Mutating a minibinder against GINS protein PSF2

The target was DNA replication complex GINS protein PSF2 from Debaryomyces hansenii.

Target sequence: MVLPAHLQNSLMPSEVSFLAENEYITILPRYSMKKLELIGTKVPTLRGMRREKIPIWIAVILKSQDKCNIVPPEWLNLIYLKEKYEEELKQPHKFSVLPWNWLEISKILLNKAADDLSDPTHQLRSIIQDLREIRLVKSRKGLKELNESNIQLDGLSLLEINELRPFVLTVMNKLRQLHESVNTKTDRGTGNDQDDDMYHDVSDNE

Starting binder sequence: SEEKRRELYMYKDRAERALSDFVIELRKLMRRGASQEEMERLFRDFQRYFNEQLSKIHEVLKRN

Co-folded model of the target and the binder:
Amino acid sequence: MVLPAHLQNSLMPSEVSFLAENEYITILPRYSMKKLELIGTKVPTLRGMRREKIPIWIAVILKSQDKCNIVPPEWLNLIYLKEKYEEELKQPHKFSVLPWNWLEISKILLNKAADDLSDPTHQLRSIIQDLREIRLVKSRKGLKELNESNIQLDGLSLLEINELRPFVLTVMNKLRQLHESVNTKTDRGTGNDQDDDMYHDVSDNE
Amino acid sequence: SEEKRRELYMYKDRAERALSDFVIELRKLMRRGASQEEMERLFRDFQRYFNEQLSKIHEVLKRN
């Protein structure tokens, strides 16, 4: 079955999770373990009490078996995230920089490795939600007011861009409709640079 | 005014295509098992290009 066009061009939640789960994370193995080879992944021989970097999906499995502790990313703590939140407040048209998969990695670690985190999970979830919300509001406002705002989306993560996509398309469609309305009322057919002219088919806005 | 409208459509079309092309290309990289570094680079290249189009749309709209 063919999906509608607007759904075909959005990442599925499973695709976002896949990318995040394949990110590398530092672990502290509790004892030595043999080298593992998995499809698409190579994990070195792990040495007890020596920090190693492995894919998150493997790290979560080992953590669930009590075979390692996860070393939290340097950004996943209250002090760092509150500083990023303050940066968001100071920059009406720019975003504080966070890793491109920060939201999904946060979700995984809060659910599967909370006891390895340096801060209470409810406070981390709260600040993460606050960051997510302020960035979304800033994004929508900047995109809606492009005549007054030179919004710059670098700094937004993959998930945030993917969630913002329908709004971007709505804004772009409204820009097309505004000019098409003016063009329809004054269309004299003197130009040949308009695909939505009456010499061409109807507008592509759907 | 006609030139302004033409520019707006051009940058808007480029921004929309960048969104679609990014997803398509990212899926290709995912299917062939590309490295996380390669996929993150694709994302950052997309962001740079997309931001350029937004800035150009802003400049066109600001002139009026």

All structures and binding outcomes here were computed predictions, not measurements.

Benchmarked against the starting design, the F22Q mutant ranked higher for predicted binding. On binder helix 1, F22 had rested against target L158, whereas Q22 hydrogen-bonded to target R165. An amide oxygen is a good acceptor for arginine, which may have helped in this background. The mutant became the current lead.

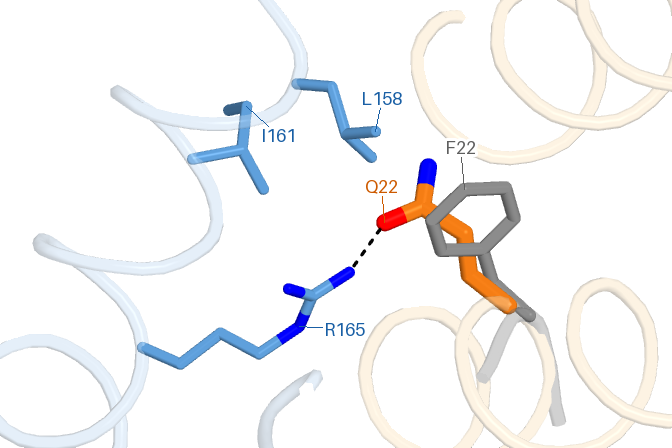
F22Q near target L158, I161 and R165, with the old side chain gray, the new one orange and target residues blue. In every panel, a dashed line is a polar contact in that particular model; some don't hold up in repeat predictions, and the text doesn't count them.

Adding Q22I/R44L to the current lead resulted in a large predicted loss of binding. Isoleucine could not keep the hydrogen bond to target R165 and found no stable partner. On helix 2, R44 had only grazed the target loops around W100 and D154, and L44 made no lasting contact. Either mutation could have been responsible, and both were dropped.

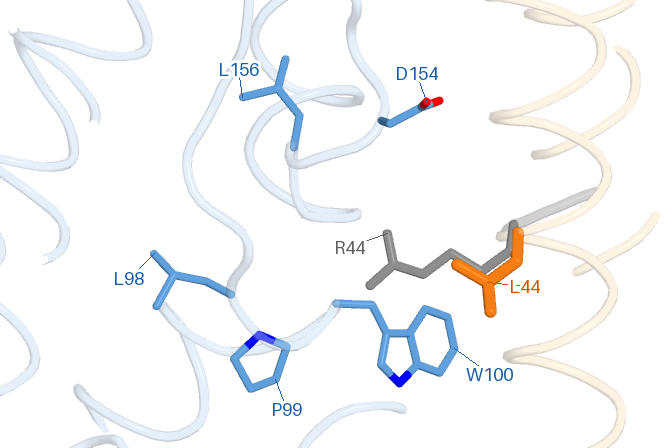
R44L beside target L98, P99, W100, D154 and L156.

The K12I/H58L mutant showed improved binding in the prediction. On helix 1, K12 had held a positive charge close to target R176. I12 removed that repulsion, kept the contacts with target M172 and R176, and reached L175, a plausible source of the gain. On helix 2, L58 lay along the target's 147–150 loop but gave up the histidine's hydrogen bonds to the backbone. Neither mutation was tested alone, and both entered the current lead.

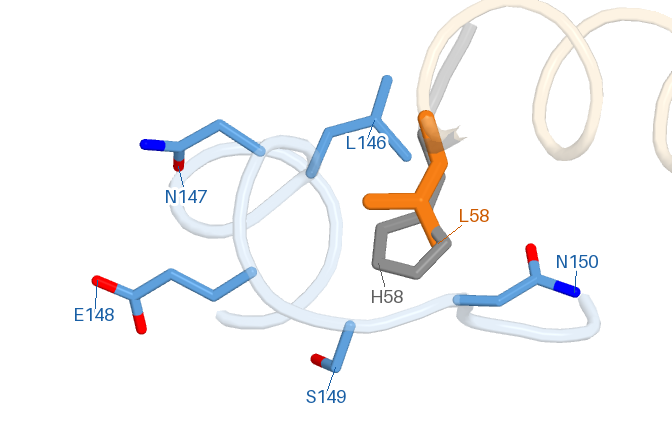
H58L beside target residues L146 through N150.

For L19E, the call on predicted binding was worse. Binder L19, on helix 1, had sat against target R165 and V168. Glutamate formed a salt bridge with R165 but lost V168. The new ion pair probably did not repay the lost hydrophobic contact and the cost of partly burying a charge, so leucine stayed.

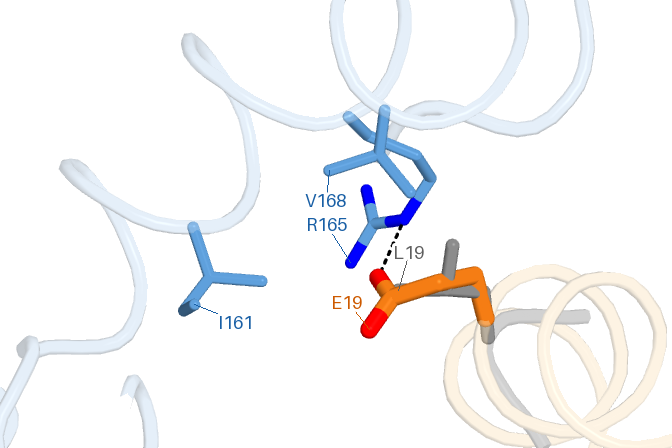
L19E near target I161, R165 and V168.

E16L/Q36H rendered the binder less potent in the model. L16 kept the contacts with target L169 and M172 but lost the salt bridge to R176. On helix 2, Q36 had hydrogen-bonded to target E23 and the backbone of target L19, while H36 simply leaned on target Y24. Both sites lost polar interactions, so the cost could not be pinned on either. The pair was discarded.

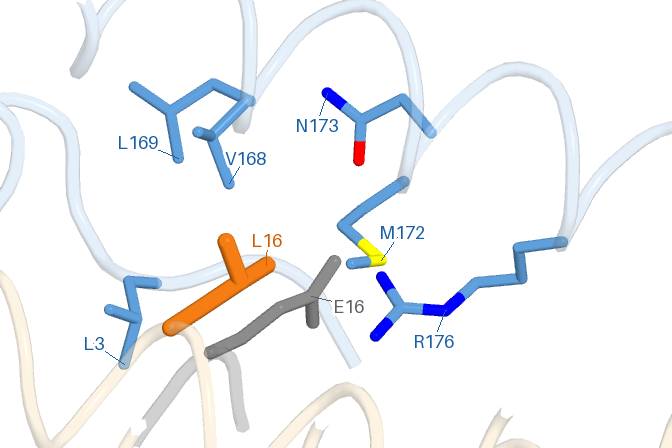
E16L among target L3, L169, M172 and R176.

Introduced into the current lead, Q47L/L58H produced a gain in predicted binding. On helix 2, Q47 had hydrogen-bonded to the backbone of target L153 and L156. Leucine traded those bonds for a hydrophobic contact with target I161, which binder F43 and F46 also touched. The restored H58 regained its bonds to the backbone of target L146 and S149. Position 58 had now changed in opposite directions in two improved mutants, hinting that K12I and Q47L mattered more, though neither was isolated. The current lead now carried I12, Q22 and L47, with histidine back at 58.

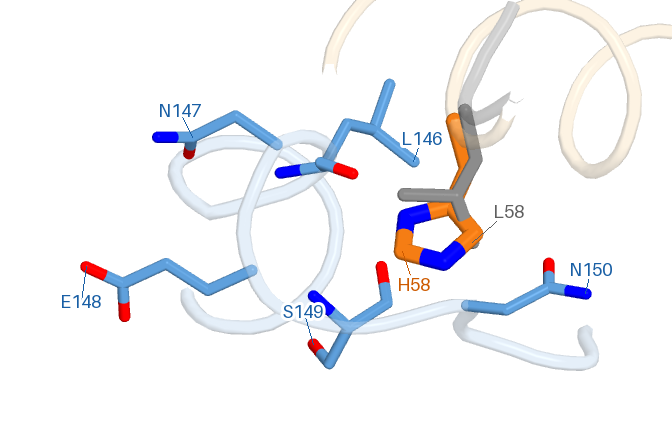
L58H alongside target L146, N147, E148, S149 and N150.

Compared with the current lead, R44K/H58S ranked about equally for predicted binding. K44 had no persistent contact, but R44 had been marginal anyway. S58 kept a hydrogen bond to the backbone of target L146 and a contact with N150, which may explain why so small a residue sufficed. Neither mutation was kept.

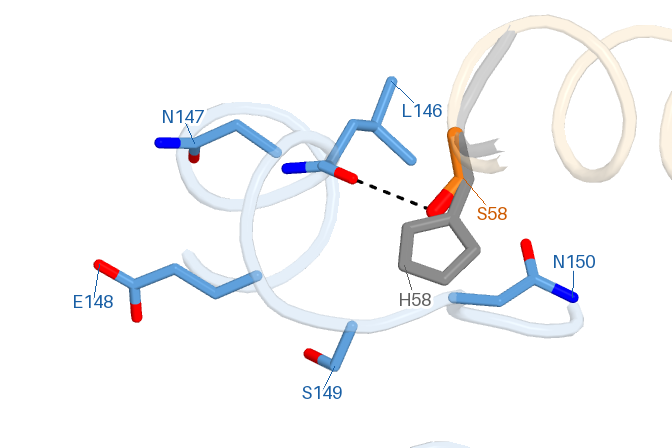
H58S next to the target stretch from L146 to N150.

When the binder took on M39L/N51Q, the result was essentially no change in computed binding. On helix 2, residue 39 switched from target L19 to W100, one hydrophobic partner for another. Q51 kept the bond to the target's L153 backbone and replaced one to D154 with one to the I151 backbone. These looked like even trades, and the current lead stood.

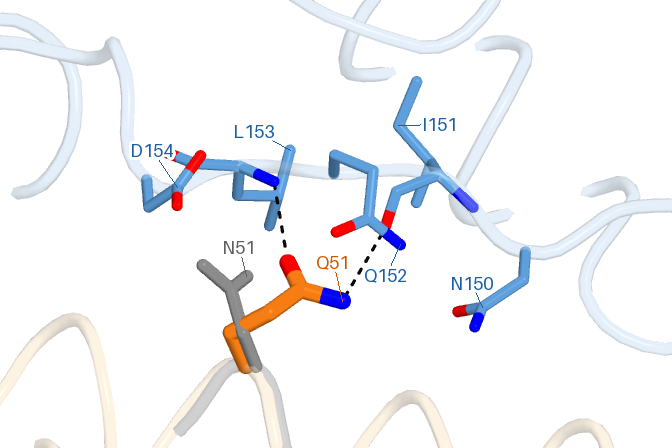
N51Q near target I151, Q152, L153 and D154.

The Y9L/Q22F mutant showed roughly unchanged predicted binding. On helix 1, L9 still touched target R176 but lacked the tyrosine's hydrogen bond to its backbone. F22 returned to target L158 and gave up the bond to R165. Since F22Q had helped earlier, either its advantage depended on the background or Y9L offset the reversal; the contacts did not settle which. The pair was not adopted.

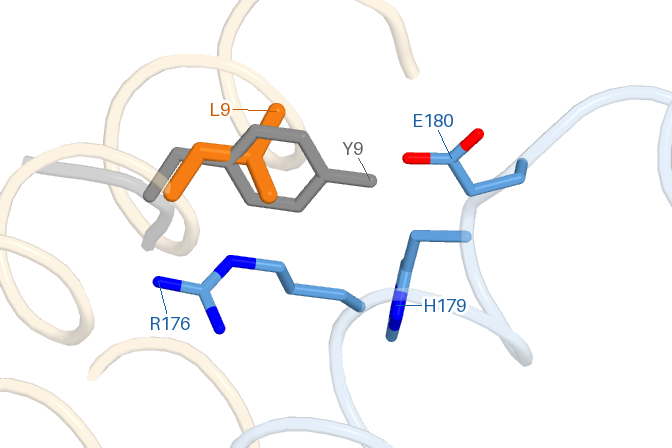
Y9L beside target R176, H179 and E180.

For V23I/N51Q, the computed call was no real difference. On helix 1, I23 covered target N9, S10 and L11 as valine had, and also reached R165. Q51 again bonded to the backbone of target I151 and L153. There seemed to be room for an extra carbon at each site, but the pair brought no benefit and was left out.

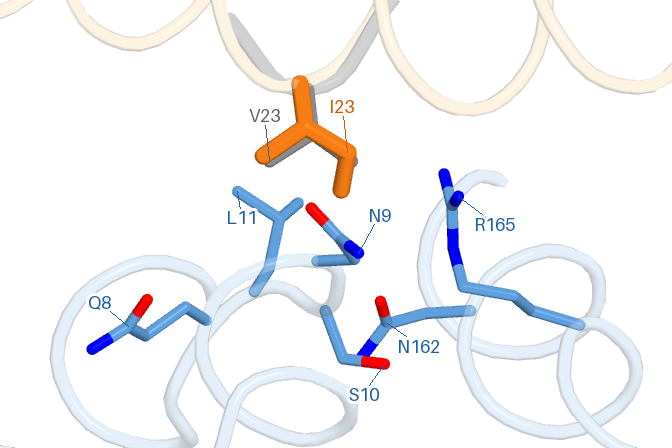
V23I among target N9, S10, L11 and R165.

D13N/K62S left the binder about as potent as before in the model. On helix 1, residue 13 exchanged a salt bridge with target R176 for a hydrogen bond, perhaps cheaply because binder E16 also paired with that arginine. Residue 62, near the end of helix 2, only brushed target N147 in either form. The current lead was retained.

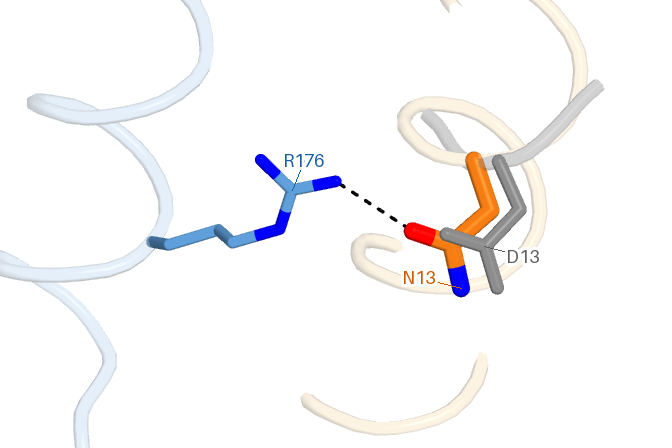
D13N next to target R176.

Placed in the current lead, Y9D/S55T produced no appreciable change in predicted binding. D9 made only a glancing contact with target R176, again suggesting that the tyrosine was dispensable. On helix 2, T55 preserved the serine's hydrogen bonds to target N150 and Q152, as its hydroxyl would allow, and added some contact with N150. Neither was carried forward.

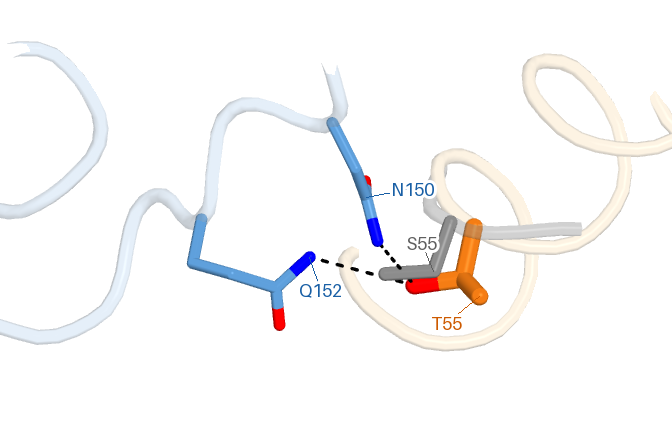
S55T with target N150 and Q152.

Set against the current lead, Q22F/N51Q ranked about level for predicted binding. F22 again exchanged the bond to target R165 for contact with L158, and Q51 repeated its backbone bonds. N51Q had appeared only in neutral pairs, so the simplest reading was that phenylalanine and glutamine served similarly at position 22 in this background. Q22 and N51 stayed.

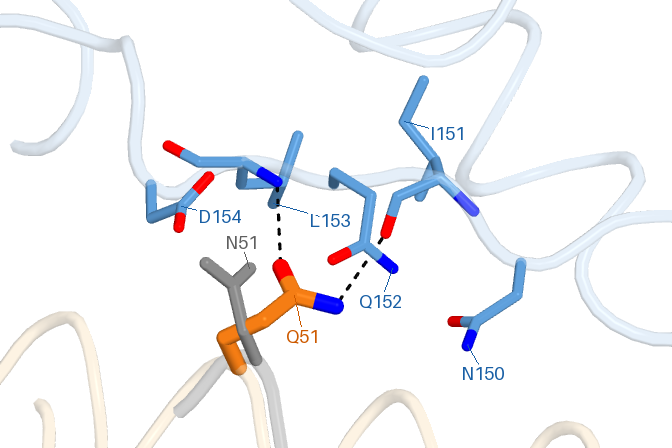
N51Q along the target loop from N150 to D154.

With V23Y/Q36M, the result was a loss of modelled binding. Y23 gained hydrogen bonds to target N162 and R165 but left N9, and nearby binder R27 lost its close fit against target E15. M36 lay against target L19, N22, E23 and W100 without the glutamine's hydrogen bonds. Bulk at 23 or lost polarity at 36 could have explained the drop, and the mutant was rejected.

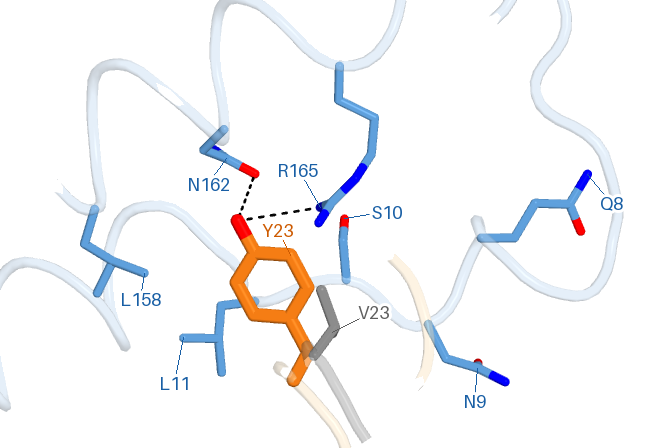
V23Y among target N9, S10, L11, N162 and R165.

The E16Y/N51S mutant showed little change in predicted binding. Y16 stayed on target L169 and M172, touched D197, and replaced the R176 salt bridge with a hydrogen bond to N173. S51 kept the bonds to target D154 and the L153 backbone. The salt bridge from position 16 therefore seemed replaceable, at least in this pair, which was not kept.

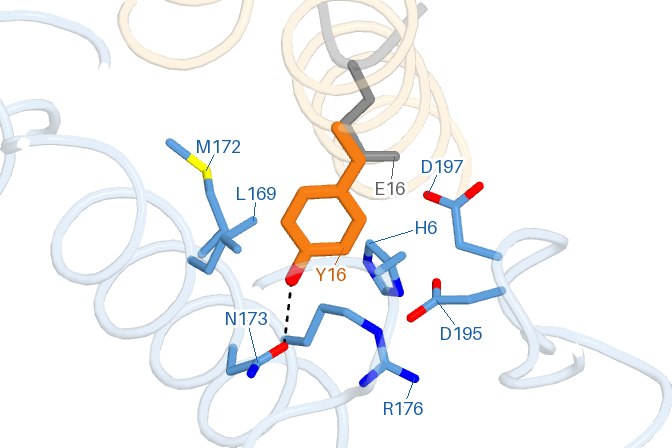
E16Y near target L169, M172, N173, R176 and D197.

The best design overall was K12I/F22Q/Q47L, which ranked far above the start for predicted binding and had a confidently modelled interface.

Final binder sequence: SEEKRRELYMYIDRAERALSDQVIELRKLMRRGASQEEMERLFRDFLRYFNEQLSKIHEVLKRN

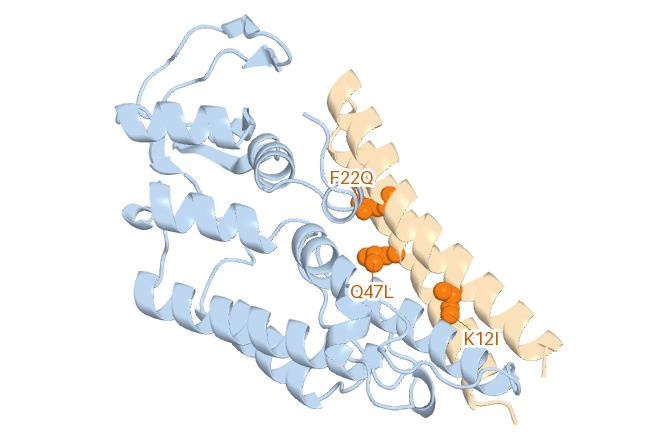
The whole final complex, with the target pale blue, the binder pale orange and side chains that differ from the start as orange spheres.

The predictions favored a hydrophobic face spread over both binder helices. I12 and L19 met the target helix carrying V168, M172 and L175, while V23, L26 and M30 covered the patch around target L11, F18 and L19. Binder F43, F46 and L47 gathered around target I161, and F50 and L54 met target L153. Several of these were never mutated, so their roles rested on the structures alone. The improved designs pointed to aliphatic side chains at 12 and 47, though each arrived with a second mutation.

Around that face, the favored design used polar side chains: binder D13 and E16 for target R176, R27 for target E15, Q36 for target E23 and the L19 backbone, and N51, S55 and H58 for the target's 146–154 stretch. Glutamine was the best-supported choice at 22, although phenylalanine later did about as well. Binder positions 9, 13, 39, 51, 55, 58 and 62 appeared tolerant of the substitutions tried.

The clearest thing to avoid was glutamate at binder position 19. On evidence from paired mutations only, the predictions also argued against lysine at 12 beside target R176, the Q22I/R44L combination, a bulky aromatic at 23, and giving up the hydrogen bonds of Q36.